Scientist: The target is general secretion pathway protein GspF from a Chromatiales bacterium, possibly just one domain of it.

Target sequence: MNVKRPQTIEEYIELVDQAVFEASDLRAAIEYDGEFMEGVGGFVSELENELNVLLKSLKDESYSFSKEDLPFMSLVNSVNDMLLPFKHLLRLINNTHTLGLENK

Starting nanobody, numbered sequentially along the chain: QVQLVETGGGSVQAGDSLTLSCAASERDLNYRYMGWYRQVPGKEREPVAALWPKWREINYADSVEGRFTISRDNAKNTMYLRMSSLKPEDTAVYYCAALINEPSGYHRSYWGQGTQVTVSS

Predicted structure:
């Protein structure tokens, strides 16, 4: 199933807000068990921080679309796919950043 | 307390198939993550296959993609790893793992005891 990019800034804010929640929830889930998902806590915390920066810029209207990938994409591309379950959400956020909002 | 129990390991020839099973001791568990890891003596455990139920996300290690399949049978409270086209490099102890959201609100990780898979050339 193809997932469409958001059509409005408000939808984009909702998408980024969802990603912040998912990152925060994953971090909380693993904070007591570093051996099970060793190393995951570190990159999830950095990802959460970067997503919050993006969310703030969208909400205070300082955000601009750009052809360059968002800063967190280096984390997304380097982490083991099995350890980050919402990569498709993050890629959709980045695609929206680089391609713009979806046409109606 | 949840217990995970692996079965289905054994010794086989290169090219053969095996299916590992992982049965949970309790029913209706709220799985956030289900997966398989493997460990060769002297090396760290490595993830082999992962299932994230919320996202319906399934991922495999590059070395096993196309040959291994993770699946789940909720009625039997069991997850599976179907391994086909086995290679000597697949020889390892295989562990099932789960991250479960317990009624208390905590997420807890659980490991099985491990099952040996040996693939002879």
């Amino acid at each position: 199933m193809n997932v469409k990019r958001p059509q409005t800034i408000e939808e984009y804010i909702e998408l980024v807000d969802q990603a912040v929640f998912e990152a925060s929830d994953l971090r909380a889930a693993i904070e007591y068990d570093g051996e099970f998902m060793e190393g995951v806590g570190g990159f999830v915390s950095e990802l959460e921080n970067e997503l919050n920066v993006l969310l703030k810029s969208l909400k205070d209207e300082s955000y601009s679309f750009s052809k360059e990938d968002l800063p967190f994409m280096s984390l997304v591309n380097s982490v083991n796919d099995m350890l980050l379950p919402f990569k498709h959400l993050l890629r959709l956020i980045n695609n929206t950043h680089t391609l713009g909002l979806e046409n109606k | 307390q949840v217990q995970l129990v692996e079965t289905g390991g054994g010794s086989v020839q290169a090219g053969d198939s095996l299916t590992l099973s992982c049965a949970a001791s309790e029913r209706d568990l709220n799985y956030r993550y289900m997966g398989w890891y493997r460990q060769v003596p002297g090396k760290e455990r490595e993830p082999v296959a992962a299932l994230w139920p919320k996202w319906r996300e399934i991922n495999y290690a590059d070395s096993v993609e196309g040959r291994f399949t993770i699946s789940r049978d909720n009625a039997k409270n069991t997850m599976y790893l179907r391994m086909s086209s086995l290679k000597p490099e697949d020889t390892a102890v295989y562990y099932c793992a789960a991250l479960i959201n317990e009624p208390s609100g905590y997420h807890r990780s659980y490991w099985g005891q491990g099952t040996q898979v040996t693939v002879s050339s």

All structures and binding changes here are a model's predictions rather than observations.

What does Ile58Thr do in the binder's CDR2?

Colleague: It is disfavored by the calculation. Ile58 has no stable contact with the target, and with threonine the model cannot place the binder reliably. The contacts don't explain why.

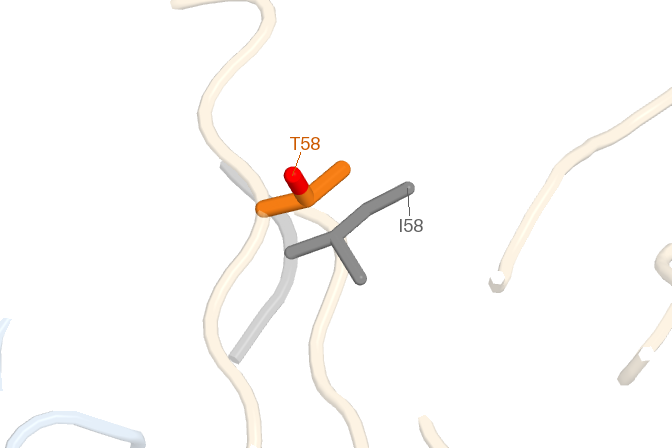
Ile58Thr, with no target residue near enough to draw; close-ups show the old side chain in gray, the new one in orange and target residues in blue. Only one of the repeated predictions is pictured each time, with dashes for its possible hydrogen bonds; only those that persist from model to model count as bonds in the text.

Scientist: And Arg32Asn, in CDR1?

Colleague: That variant is expected to be a weaker binder. Arg32 forms a salt bridge with the target's Asp25, which asparagine only grazes. The shorter, neutral side chain probably gives up that attraction without offering a replacement.

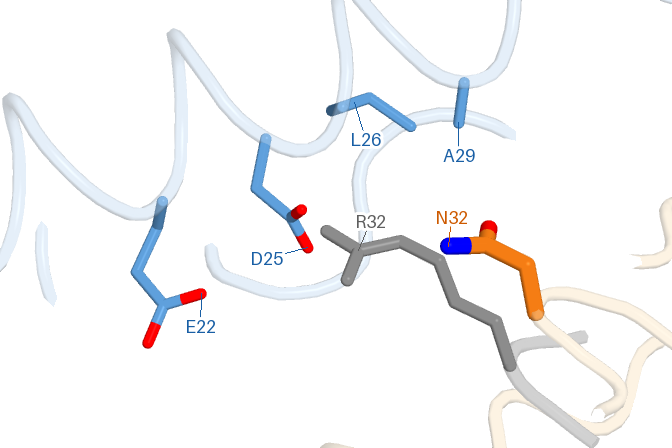
Arg32Asn beside target Glu22, Asp25, Leu26 and Ala29.

Scientist: What about Trp52Leu, in CDR2?

Colleague: The calculation strongly disfavors it. Trp52 lies against the target's Leu26, Met37, Leu83 and Pro85 and hydrogen-bonds to the backbone of Met82. Leucine leaves the binding mode uncertain, plausibly because it is too small for that hydrophobic patch and has no side-chain donor.

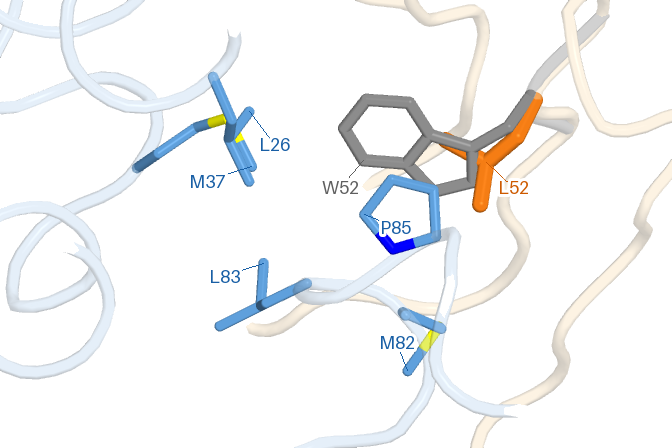
Trp52Leu, laid onto the earlier design's pose, with target Leu26, Met37, Met82, Leu83 and Pro85.

Scientist: How does Tyr33Ile fare in CDR1?

Colleague: A much weaker binder is expected. Tyr33 rests against the target's Phe36, whereas the isoleucine variant has no dependable placement. A branched aliphatic group may be a poor substitute for a flat ring there.

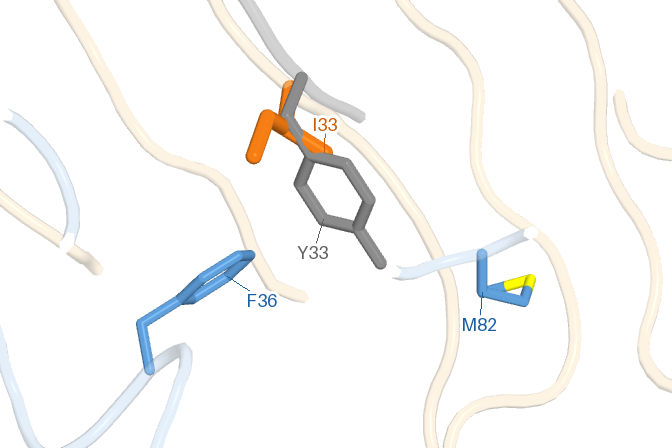
Tyr33Ile near target Phe36 and Met82.

Scientist: And Ala97Ile, at the base of CDR3?

Colleague: It is disfavored. Ala97 also touches the target's Phe36, and with isoleucine the model is unsure how the proteins meet. There may be room for little more than a methyl group.

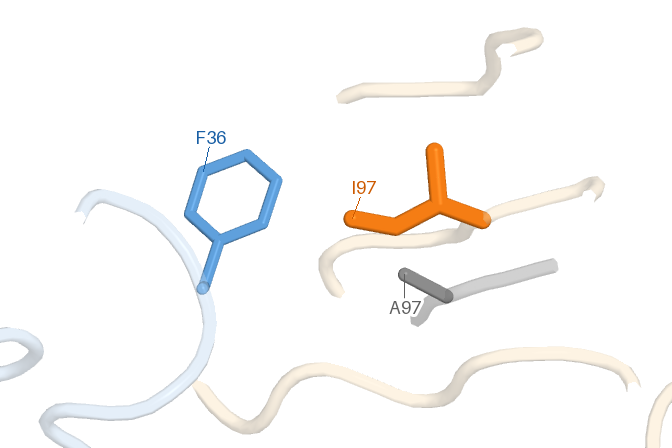
Ala97Ile next to target Phe36.

Scientist: What happens with Ser109Tyr, further along CDR3?

Colleague: This variant is expected to bind far more weakly. Ser109 hydrogen-bonds to the target's Asp33 and sits against both it and Phe36. No reliable arrangement emerges with tyrosine, whose hydroxyl comes on a ring that is probably too bulky here.

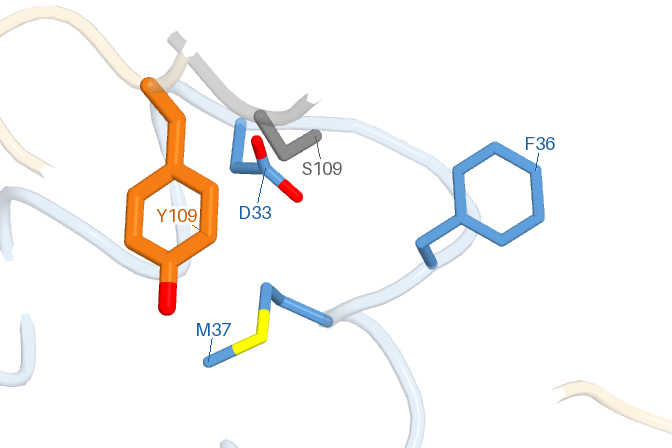
Ser109Tyr with target Asp33, Phe36 and Met37.

Scientist: What does Lys54Asn do in CDR2?

Colleague: The calculation disfavors it. Lys54 makes a salt bridge with Glu22 on a target helix, and the asparagine variant's position is uncertain. Losing the positive charge beside this acidic surface is a likely cause.

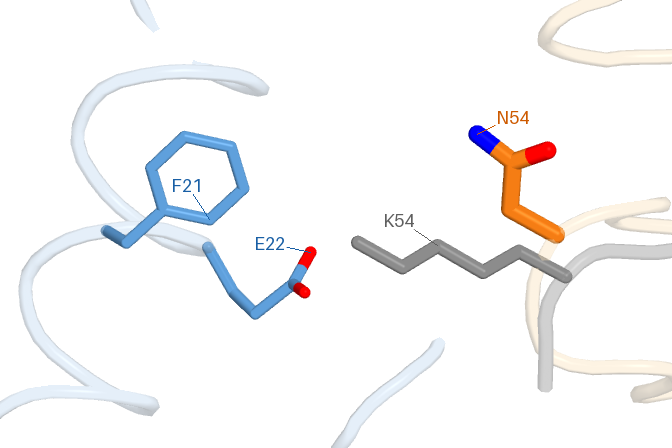
Lys54Asn near target Phe21 and Glu22.

Scientist: And Asn101Leu, in CDR3?

Colleague: It is favored by the calculation and becomes the running best. Neither side chain keeps a contact with the target, but new ones appear elsewhere: binder Tyr33 meets target Met37, binder Glu57 meets Pro85, and binder Leu99 meets Ala29. Leucine may act indirectly, by changing how the loop settles.

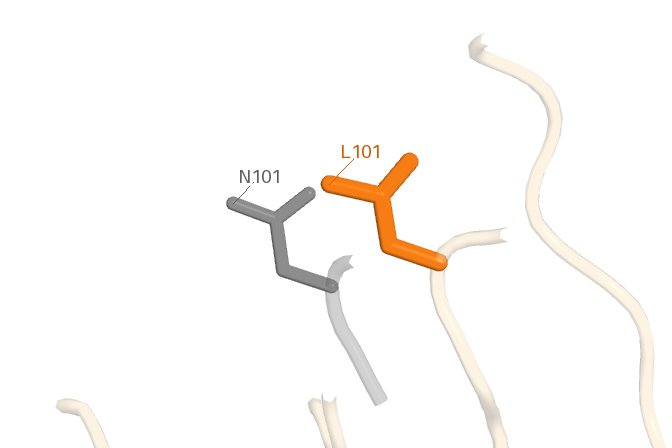
Asn101Leu, with no target residue close enough to draw.

Scientist: With Leu101 in place, what about Asn59Tyr in CDR2?

Colleague: Expect a much weaker binder. Asn59 sits against the target's Asp81 and Met82. Tyrosine keeps those contacts and reaches Pro85, but the binder's Glu57 loses its own contact with that proline. The ring may crowd this part of the interface.

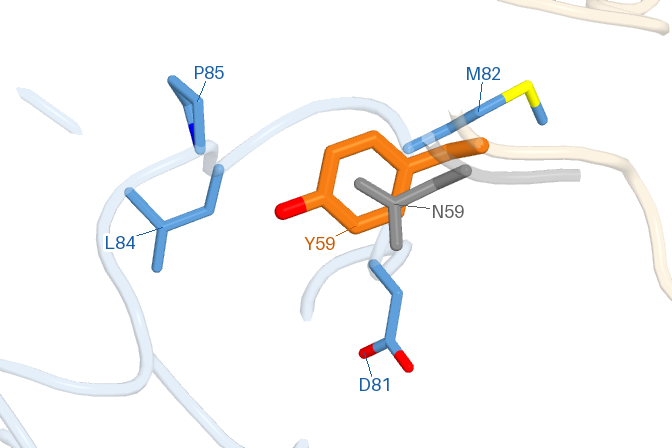
Asn59Tyr with target Asp81, Met82, Leu84 and Pro85.

Scientist: How does Tyr106Gly fare in CDR3?

Colleague: It is disfavored relative to the running best. Binder Tyr106 leans on the target's Tyr32, which glycine scarcely reaches. Binder Tyr33, Glu57 and Ala97 also lose touch with target Met37, Pro85 and Phe36, respectively. Removing the ring and making the loop more flexible may loosen the wider fit.

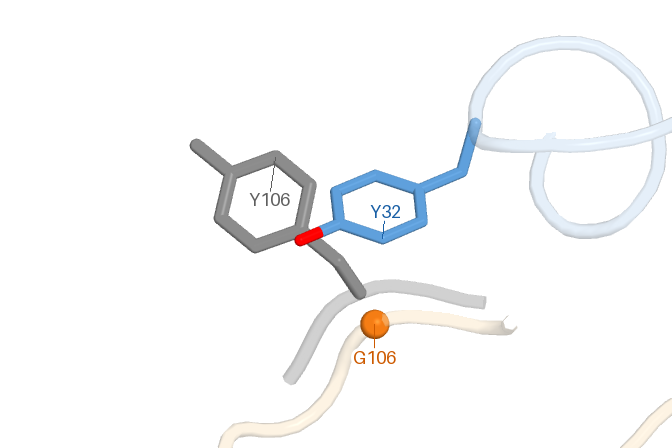
Tyr106Gly beside target Tyr32.

Scientist: And His107Ile, next door?

Colleague: The calculation disfavors that heavily. His107 lies against Ala29 on a target helix, and isoleucine leaves the docking in doubt. A flat, polar ring may suit this surface better than a branched hydrocarbon.

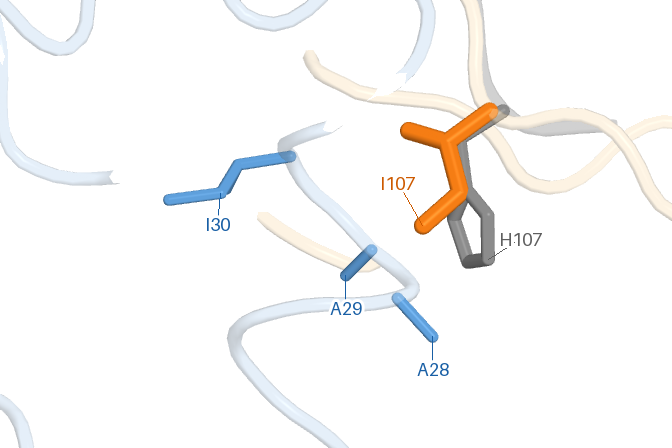
His107Ile, laid onto the earlier design's pose, with target Ala28, Ala29 and Ile30.

Scientist: What about Ser109Asn?

Colleague: It is expected to be a weaker binder. In the running best, Ser109 hydrogen-bonds to the target's Asp33 through both backbone and side chain, and touches Phe36. Asparagine preserves all this and adds a bond to the Asp33 backbone, yet binder Ala97 loses contact with Phe36. Together with the tyrosine result, this suggests that small size matters more here than extra hydrogen bonding.

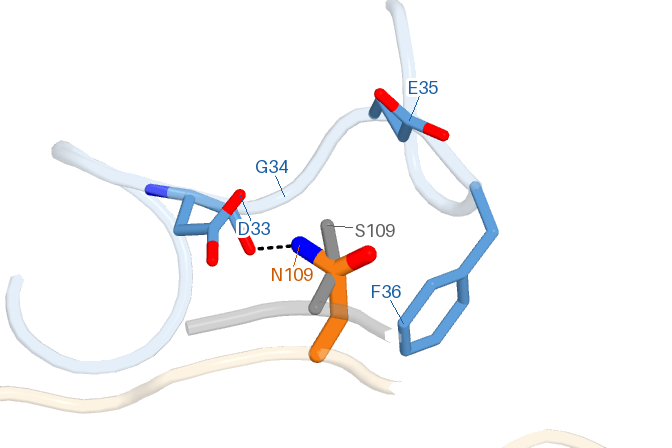
Ser109Asn with target Asp33, Gly34, Glu35 and Phe36.

Scientist: What does His107Arg do?

Colleague: It is strongly disfavored. In place of histidine's contact with target Ala29, the model finds no trustworthy binding mode. Since both a hydrophobic and a long, charged replacement fare poorly, histidine's compact shape may be what fits.

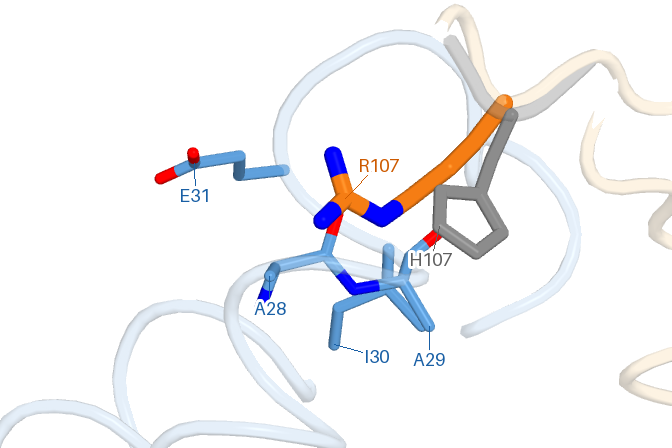
His107Arg, laid onto the earlier design's pose, with target Ala28, Ala29, Ile30 and Glu31.

Scientist: And Arg32Tyr, back in the binder's CDR1?

Colleague: A stronger binder is expected, and this variant becomes the running best. Arginine's salt bridge with target Asp25 gives way to a hydrogen bond. Tyrosine also bonds to the Leu26 backbone and lies along Asp25, Leu26 and Ala29. Covering the helix while retaining polar contacts apparently outweighs the lost charge, a trade that asparagine cannot offer.

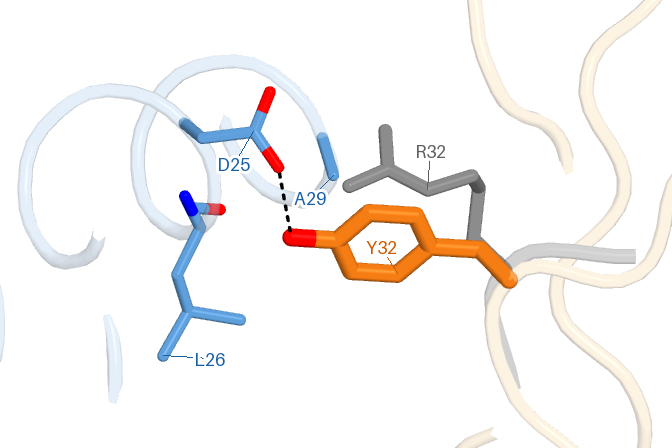
Arg32Tyr against target Asp25, Leu26 and Ala29.

Scientist: Carrying Tyr32 and Leu101 forward, how does Asn59Trp do?

Colleague: The calculation disfavors it. Tryptophan retains asparagine's contacts with target Asp81 and Met82 and adds a hydrogen bond to Asn80, so the contacts alone don't account for the result. As with tyrosine, a large ring may fit awkwardly here.

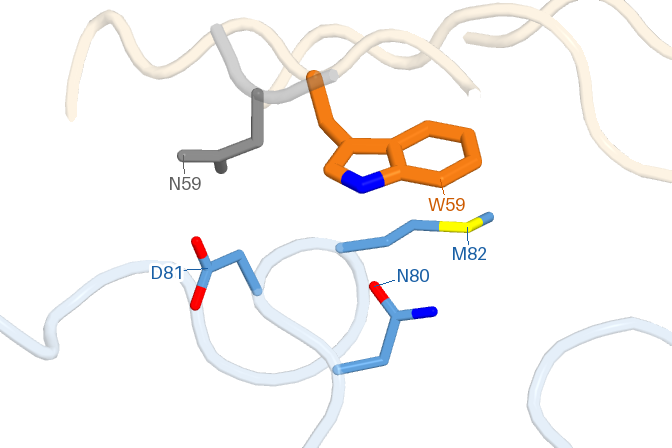
Asn59Trp with target Asn80, Asp81 and Met82.

Scientist: What about Tyr32His in the binder?

Colleague: That variant is expected to bind much more weakly. Histidine keeps only the contact with target Ala29, losing tyrosine's hydrogen bonds and packing at Asp25 and Leu26. A ring alone seems insufficient without tyrosine's reach and hydroxyl.

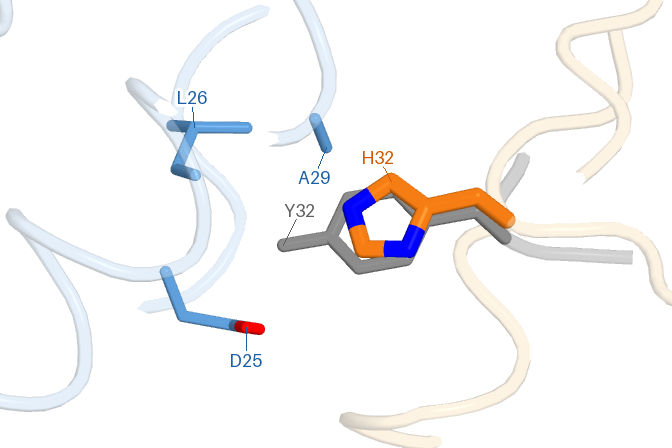
Tyr32His near target Asp25, Leu26 and Ala29.

Scientist: And Tyr33Leu?

Colleague: It is heavily disfavored. Leucine touches the target's Leu83 instead of Phe36. Meanwhile, binder Ala50 loses contact with target Met82, Trp52 loses its hydrogen bond to that residue's backbone, and Glu57 parts from Pro85. Taken with the isoleucine result, this suggests that tyrosine's ring helps seat the binder, including CDR2.

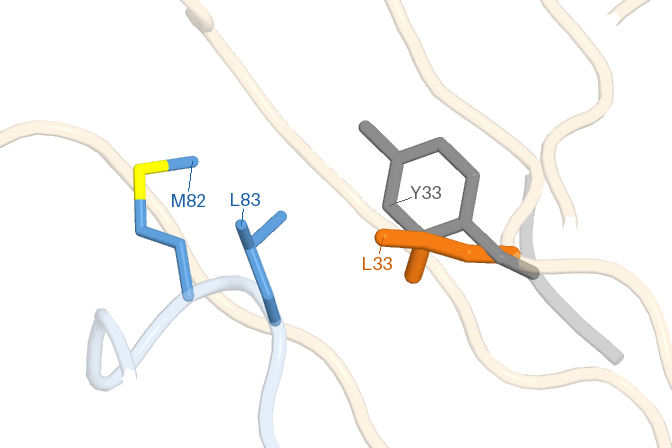
Tyr33Leu, with the old binder laid onto the new pose, near target Met82 and Leu83.

Scientist: Which design comes out best overall?

Colleague: The one combining Asn101Leu and Arg32Tyr. It is expected to be a far stronger binder than the starting nanobody, and its interface is modelled with confidence.

Its sequence is: QVQLVETGGGSVQAGDSLTLSCAASERDLNYYYMGWYRQVPGKEREPVAALWPKWREINYADSVEGRFTISRDNAKNTMYLRMSSLKPEDTAVYYCAALILEPSGYHRSYWGQGTQVTVSS

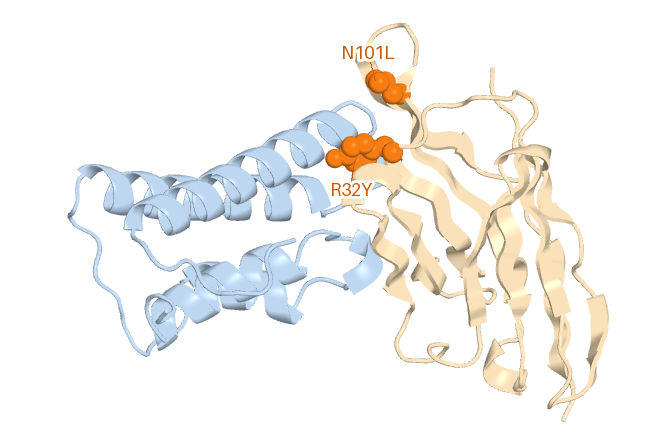
The whole final complex, with the target in pale blue, the binder in pale orange and the side chains that differ from the start as orange spheres.

Scientist: So what does this target want from a binder?

Colleague: The predictions favor aromatic side chains in the binder at Trp52, over the target's hydrophobic patch around Leu26 and Leu83, at Tyr33, against Phe36, and at Tyr106, against the target's Tyr32. Along the target helix, they favor the binder's Tyr32 for combining packing with hydrogen bonds, Lys54 for pairing with Glu22 and Asp25, and His107 against Ala29.

Elsewhere on the binder, they prefer small residues at Ala97 and Ser109, near target Phe36, and the modest Asn59 beside Asp81 and Met82. Leu101 and Ile58 are preferred despite making no lasting target contact. The substitutions to avoid, by these predictions, are those that trade the key rings for aliphatic groups, remove the charge at position 54, or add bulk at 59, 97 or 109, even when the larger residue gains a contact.